# Side-chain changes in a nanobody against a DUF1491 family protein

The target is a DUF1491 family protein from Pleomorphomonadaceae.

Target sequence: MRVTTDFWVSAYVRRRNDGGRFTAVVRRGSAEAGAVFVKISRLDGTADLFAPLPQAFFGEGETATTGGRIFEQVMVAAPEADVDSRLASERRFDPDCWIVESESRDGGHDLDVRSADDLG

Starting nanobody, numbered sequentially rather than by an antibody scheme: QVQLQESGGGLVQPGGSLRLSCAASGFTFSLYVMYWVRQAPEKGLEWVSTIGWDGSNTFYKDSVKGRFTVSRDNAKNTLYLQMNSLKPEDAAQYYCATVRYRGGWARTYRGQGTQVTVSS

Here is the predicted structure of the unmutated complex.
């Protein structure tokens, strides 16, 4: 049984905050099946951005499936304004998406991060 | 609207080279991960290469590593694939692609493609 997005996000936020990393839901999306974007603010004017890994894209033709629990790092230590602009674009396109922000000077994220090479 | 247009395909002998281009518009190209995929006749789409938003992270299917080089010019909104040492099995329709997310799904956008033919 797949964990709902609301449950996954709540658990992630709790884990980060329990570990002393300030974390908040900036945008609440669909409780059952919204895409989750995670921004990690490095507290130096830069941030990392993580988006769902499109598994089906890499092994089963044109159809893609968002796992919600496996991520690809789509921006690495980018200017925070650029990360925010990317998130604004996703927010305009997908009314169901979630945006979670967490602070970490060392870039720690506690996410399952993979690339197309790991799945293909 | 996301628009992608591939060019640079053609007929080449085994061992030859081609450089593909992909012109992008309708989104902030410099903030998105880009992909090359290909489709041979009667086959599904096959992932070829991924490039991170700023061009610094590149990934390749094992069968093309060392022969293909992906790059991007964010000032020109253009993605490239340099293909060297081409083999008959590389013959395919080549597409550039990007991914956006909606409703818990990763939605793939691609162009019309450009044909690469390898023949003796």
């Amino acid at each position: 049984m797949r964990v709902t997005t609301d449950f996954w996000v709540s658990a992630y936020v709790r884990r980060r905050n329990d570990g002393g990393r300030f974390t908040a839901v900036v945008r609440r999306g669909s409780a059952e099946a919204g895409a989750v974007f995670v921004k990690i603010s490095r507290l130096d004017g830069t941030a990392d951005l993580f988006a769902p890994l499109p598994q089906a894209f890499f092994g089963e033709g044109e159809t893609a499936t968002t796992g919600g629990r496996i991520f690809e790092q789509v921006m690495v230590a980018a200017p925070e304004a650029d990360v925010d602009s990317r998130l604004a674009s996703e927010r305009r396109f997908d009314p169901d998406c979630w945006i979670v922000e967490s602070e970490s000077r060392d870039g720690g994220h506690d996410l399952d991060v993979r690339s197309a090479d790991d799945l293909g | 609207q996301v628009q992608l247009q591939e060019s640079g395909g053609g007929l080449v002998q085994p061992g030859g080279s081609l450089r593909l281009s992909c012109a992008a518009s309708g989104f902030t190209f410099s903030l998105y991960v880009m992909y090359w995929v290909r489709q041979a006749p009667e086959k599904g789409l096959e992932w070829v290469s991924t490039i991170g938003w700023d061009g610094s992270n590149t990934f390749y299917k094992d069968s093309v590593k060392g022969r293909f080089t992906v790059s991007r010019d964010n000032a020109k909104n253009t993605l490239y694939l340099q293909m060297n040492s081409l083999k008959p099995e590389d013959a395919a329709q080549y597409y550039c692609a990007t991914v956006r997310y909606r409703g818990g799904w990763a939605r793939t956008y691609r162009g019309q493609g450009t044909q690469v033919t390898v023949s003796s």

Every structure and binding outcome described here is computed, and none comes from measurement.

## Design 1: R107H

Per the model, R107H probably impairs recognition of the target. In the starting binder, R107 of CDR3 only grazes target F93, yet with histidine there the binder cannot be placed reliably. Histidine is shorter than arginine and mostly uncharged, but so marginal a contact does not explain the result. The starting design stands.

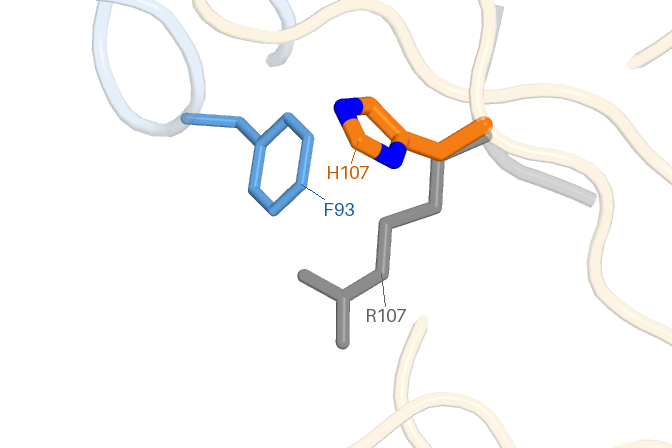
R107H beside target F93, with the old side chain in gray, the new one in orange and the target in blue. Dashes in these pictures mark polar contacts in a single prediction; some don't hold up in repeat predictions, and the text doesn't count them.

## Design 2: G103R+G104E

The binder with G103R+G104E is expected to bind less avidly than the starting design. Both CDR3 glycines form hydrogen bonds through their backbones, G103 to target D94 and G104 to the backbone of target A33. The variant has no dependable binding pose. Glycine permits turns and close approaches that other residues resist, so long side chains may distort this loop, although the two changes cannot be judged separately.

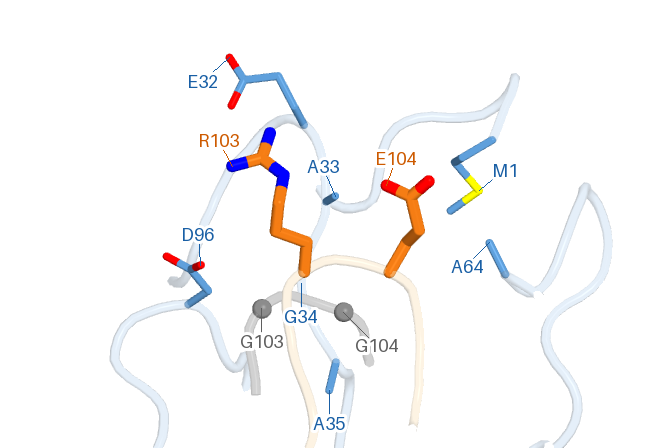
G103R+G104E with target residues including E32, A33, G34 and D96.

## Design 3: Y101H

Computed against the starting design, Y101H is negative for binding. Y101 in CDR3 lies against target F37, A51 and P52 and forms a hydrogen bond to the P52 backbone. With histidine, the arrangement of the complex becomes uncertain. The smaller, more polar ring probably cannot both cover this nonpolar patch and reach the backbone.

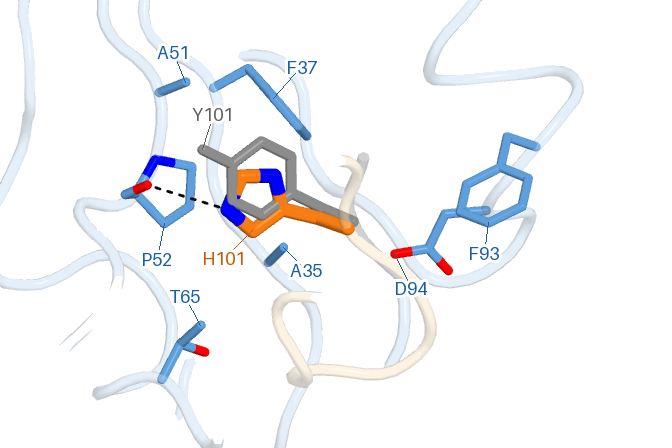
Y101H among target residues including F37, A51, P52 and F93.

## Design 4: Y101R

The binder with Y101R is a weaker predicted hit than the starting design. Arginine has the reach that histidine lacks, but no trustworthy pose emerges to replace the tyrosine's contacts with target F37, A51 and P52. Together, the two substitutions suggest that this site prefers a large, neutral aromatic ring, and that hydrogen-bonding ability alone is insufficient. Y101 stays.

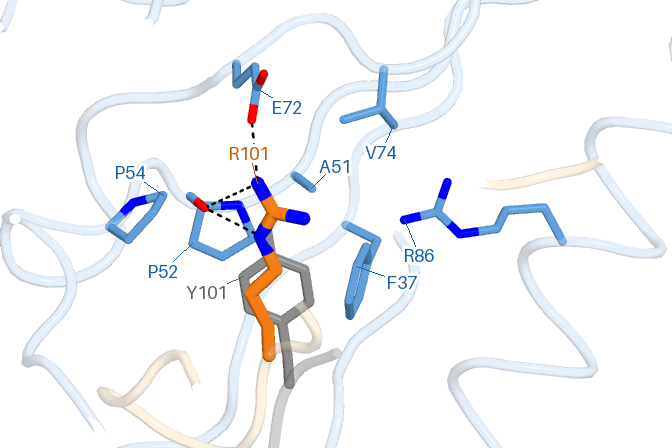
Y101R with target residues including F37, P52, E72 and R86.

## Design 5: L31K+N57R

According to the model, L31K+N57R probably weakens recognition. L31 in CDR1 rests on target helix residues D82, S85 and R86, and its backbone forms a hydrogen bond to R86. N57 in CDR2 only brushes target V76. The variant's contacts cannot be assigned with confidence. Lysine may be unwelcome beside the positive charge of target R86, but this pair does not show which change is responsible.

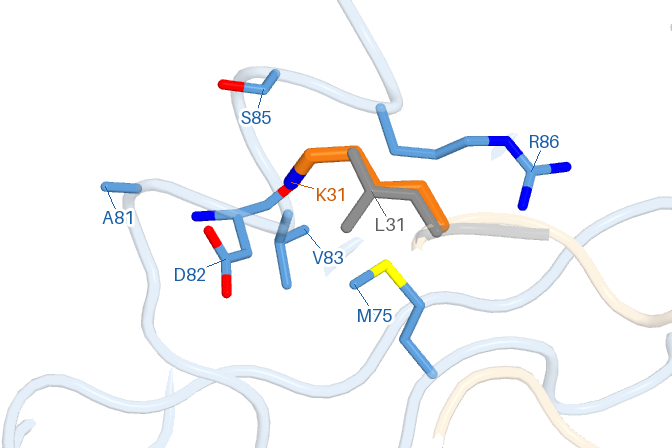
L31K laid onto the earlier design's pose, near target D82, S85 and R86.

## Design 6: T108N

With T108N, the binder is predicted to hold the target less tightly than the starting design does. T108 in CDR3 sits against target F57, whereas the asparagine variant finds no well-defined position. Threonine can offer the phenyl ring a methyl group, and a polar amide is plausibly a poorer partner for that surface.

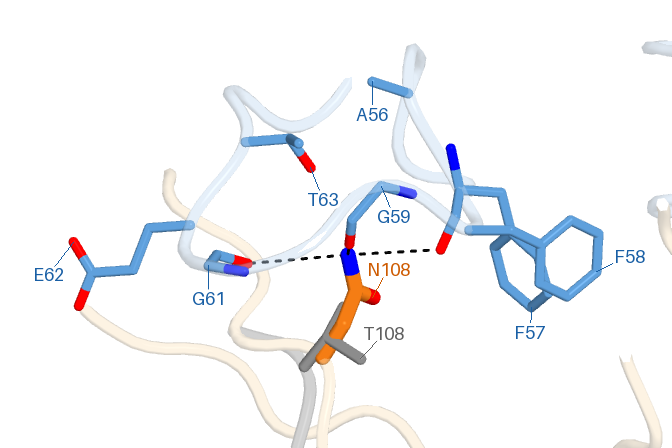
T108N near target A56, F57 and F58.

## Design 7: R100L

The computed effect of R100L on binding is negative relative to the starting design. R100 in CDR3 forms hydrogen bonds to the side chain and backbone of target S89 and leans on target F93. With leucine, the model cannot settle on a complex. Leucine could in principle contact the ring, but a wholly nonpolar side chain may be ill suited beside target S89 and E90.

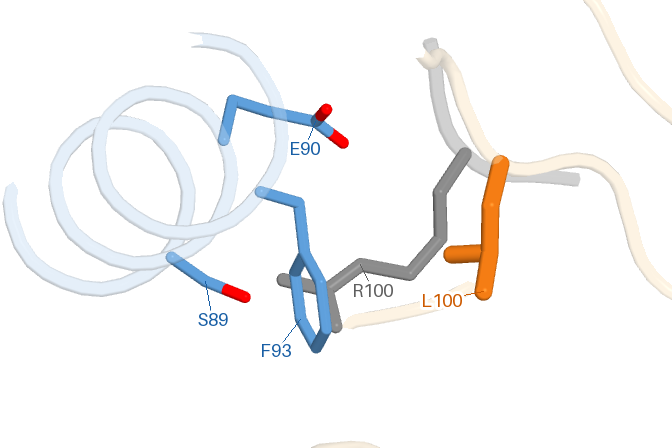
R100L with target S89, E90 and F93.

## Design 8: R100E

The binder with R100E is a stronger predicted hit than the starting design. E100 keeps the contact with target F93 but gives up the hydrogen bonds to target S89, which are therefore apparently dispensable. Nearby, the backbone of binder Y101 gains a hydrogen bond to target E90, and binder R102 stops packing against target D94.

Charge pairing does not readily explain the gain, since target E90 is also acidic. Glutamate may instead keep the position polar while letting the loop settle differently. R100E is carried forward in the best design so far.

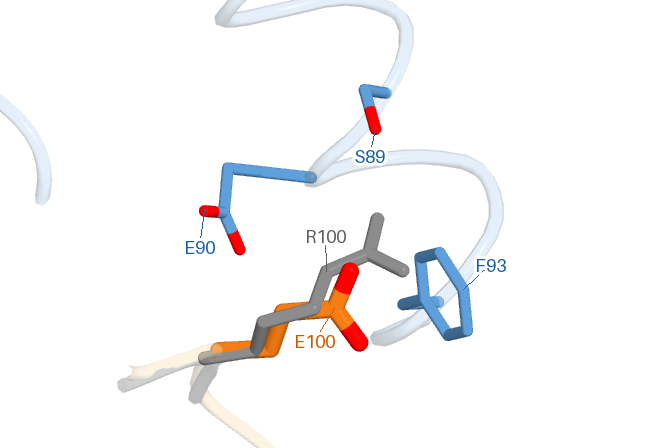
R100E with target S89, E90 and F93.

## Design 9: L31D+V99N

Per the model, L31D+V99N probably impairs recognition severely compared with the best design so far. Binder L31 lies along target D82, S85 and R86, while V99 in CDR3 contacts target P54 and F57. No reliable pose survives the substitutions. Aspartate near target D82 risks repulsion, and asparagine is a poor match for proline and phenylalanine rings, so either change or both could account for the loss.

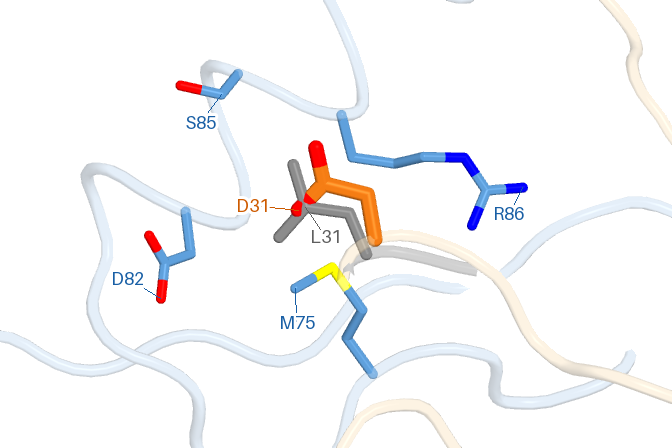
L31D laid onto the earlier design's pose, with target M75, D82, S85 and R86.

## Design 10: A97V+V99W

The binder with A97V+V99W is expected to bind far less avidly than the best design so far. In CDR3, A97 touches target F57, and V99 touches both that ring and target P54. The replacements remain hydrophobic, yet the model cannot dock the variant convincingly. Crowding is a reasonable inference, because both changes add volume where small side chains already reach the target.

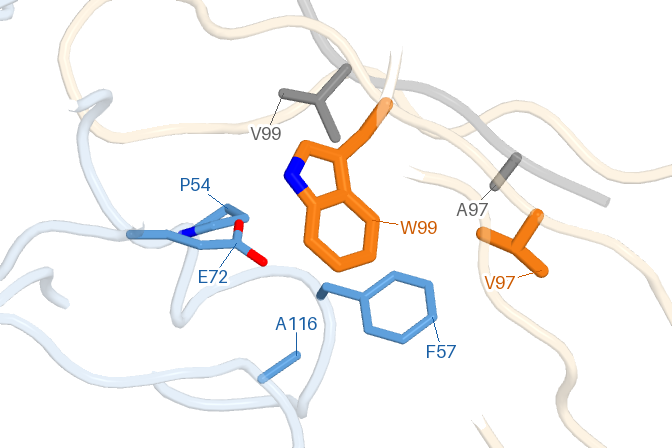
A97V+V99W with target P54, F57, E72 and A116.

## Design 11: R107H

Computed against the best design so far, which now contains E100, R107H is negative for binding. Here binder R107 has no consistent contact with the target, and the histidine variant again lacks a credible pose. Direct contacts offer no explanation, and the change is set aside.

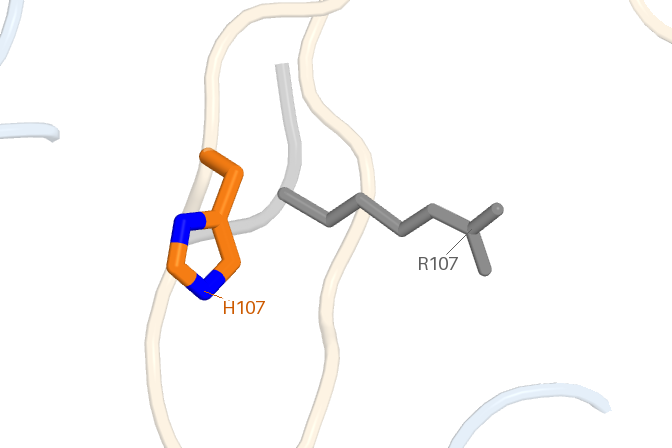
R107H laid onto the earlier design's pose, with no target residue close enough to be drawn.

## Design 12: R102H+A106E

The binder with R102H+A106E is a weaker predicted hit than the best design so far. In CDR3, R102 forms a hydrogen bond to the backbone of target F93, whereas H102 only skims target F93 and D94. E106 retains alanine's contact with target P54 and adds hydrogen bonds to the backbone of target Q55 and A56.

Elsewhere, binder Y35 trades target F58 for P54, the backbone of binder G104 bonds to target D94, and binder Y101 loses target A51. A close approach of like charges between binder D62 and target D117 also disappears. The lost contacts may outweigh these gains, though neither change can be singled out. New hydrogen bonds do not guarantee a better design.

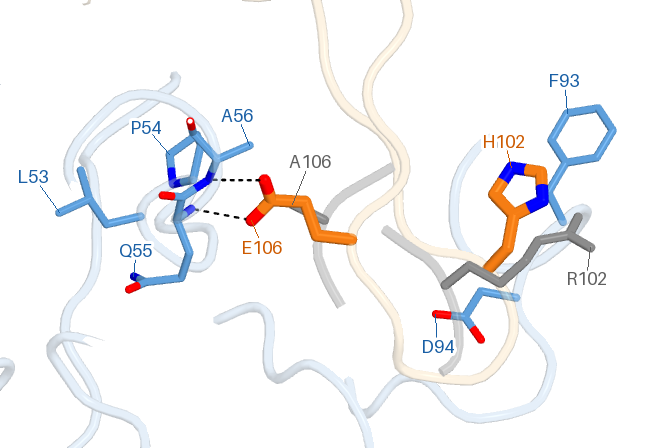
R102H+A106E with target residues including P54, Q55, A56, F93 and D94.

## Design 13: R107H+T108L

The model indicates that R107H+T108L probably enhances recognition over the best design so far. Where T108 met only target F57, L108 spreads across target P54, A56 and F57. H107 makes a glancing contact with target Q55. The binder also shifts: its Y32 gains a hydrogen bond to target E90, and its W105 meets target Q55. Binder Y101 now packs against target E90 but loses its hydrogen bonds to that residue and to target P52.

This variant differs from design 11 only by T108L, so leucine is the likely source of the gain, at least alongside H107. A preference for nonpolar surface at position 108 would also fit the result with asparagine. Both changes join R100E in the best design so far.

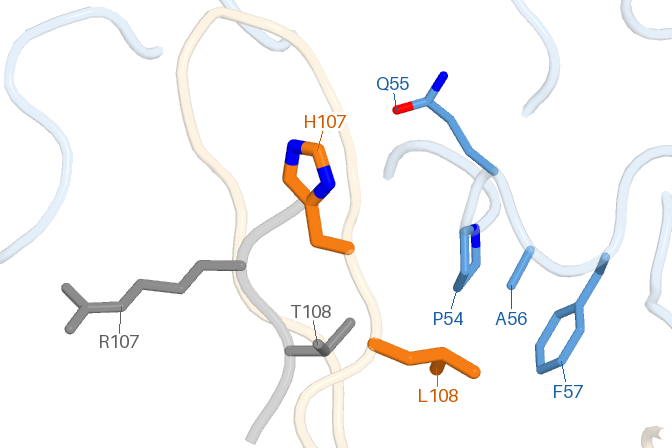
R107H+T108L with target P54, Q55, A56 and F57.

## Design 14: L31I+W105S

With L31I+W105S, the binder is predicted to bind much less avidly than the best design so far. I31 keeps the backbone hydrogen bond to target R86 but loses leucine's packing against target S85 and R86. In CDR3, W105 contacts target R2 and Q55, whereas S105 reaches only Q55, to which it adds a hydrogen bond. Isoleucine branches closer to the backbone than leucine, and serine is far smaller than tryptophan. Lost packing at either site or both probably explains the decline.

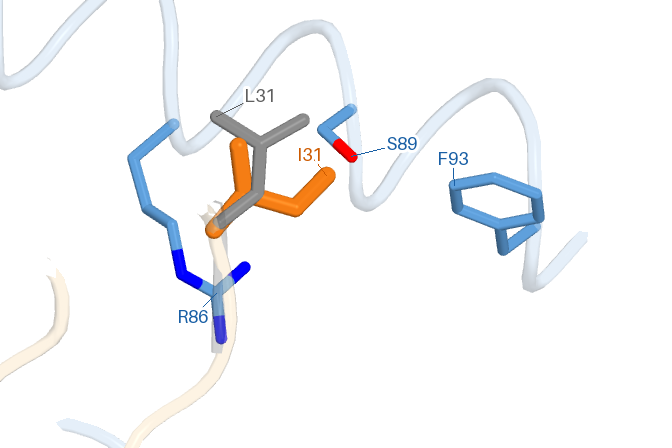
L31I with the old binder laid onto the new pose, near target R86, S89 and F93.

## Design 15: A106F

Against the best design so far, the computed outcome of A106F is strongly negative for binding. A106 nestles against target P52 and P54, and its backbone forms a hydrogen bond with that of target Q55. Phenylalanine leaves the binding mode unresolved. The two main chains pass close together here, so there is probably too little room for a rigid ring, even though the flexible glutamate of design 12 found a place.

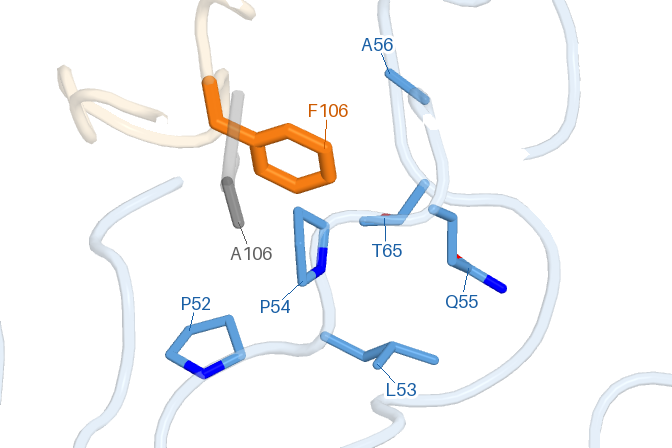
A106F with target residues including P52, P54 and Q55.

## Design 16: W53I

The binder with W53I is a far weaker predicted hit than the best design so far. W53 in CDR2 spans target M75 and A78, while I53 reaches only M75. Binder D62 is no longer close to the like-charged target D117, but any relief is evidently insufficient. Since isoleucine is also hydrophobic, the breadth of the indole ring seems to be what matters.

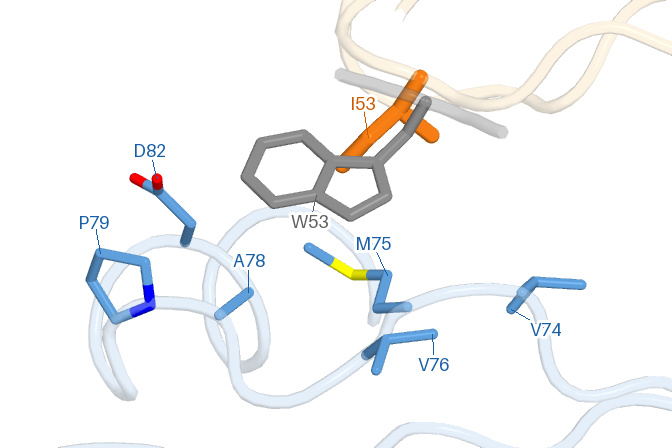
W53I with target residues including M75, A78 and D82.

## Design 17: N57R

Per the model, N57R probably improves recognition over the best design so far. The short asparagine in CDR2 scarcely reaches target V76, whereas arginine packs against it. No salt bridge appears, so the benefit plausibly comes from the longer side chain's contact surface. The result also points to L31K as the likelier liability in design 5, although the surrounding sequence differs. N57R is kept.

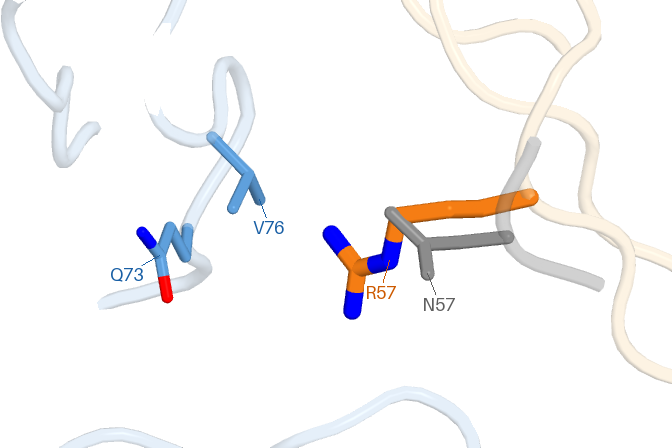
N57R with target Q73 and V76.

## The best design and what the target asks of a binder

Design 17 is the best overall. It carries N57R+R100E+R107H+T108L, has a confidently modelled interface and is predicted to bind far better than the starting design.

Final sequence: QVQLQESGGGLVQPGGSLRLSCAASGFTFSLYVMYWVRQAPEKGLEWVSTIGWDGSRTFYKDSVKGRFTVSRDNAKNTLYLQMNSLKPEDAAQYYCATVEYRGGWAHLYRGQGTQVTVSS

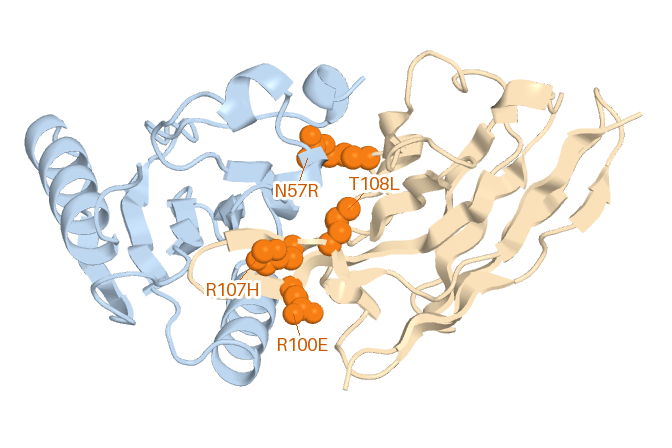
The whole final complex, with the target in pale blue, the binder in pale orange and the side chains that differ from the start as orange spheres.

The predictions favor a CDR3 that fits closely around the target segment from P52 to F57. Binder position 108 does best with leucine, which covers target P54, A56 and F57, while small nonpolar residues appear to suit positions 97, 99 and 106. The evidence for 97 and 99 comes only from paired changes, as does the case for retaining binder R102, G103, G104 and W105.

Large aromatic side chains are favored at binder Y101, against target F37, A51 and P52, and at binder W53, across target M75 and A78. Beside the latter site, the long binder R57 reaches target V76. Along the target helix, binder L31 supplies packing, though it too is varied only in pairs, and the unvaried binder Y32 forms hydrogen bonds to target S89 and E90. Glutamate is preferred to arginine or leucine at binder position 100, while H107 is retained without evidence of a benefit of its own.

The predictions argue against replacing the aromatic anchors, adding bulky rings where the chains already meet closely, and exchanging nonpolar packing for short polar side chains.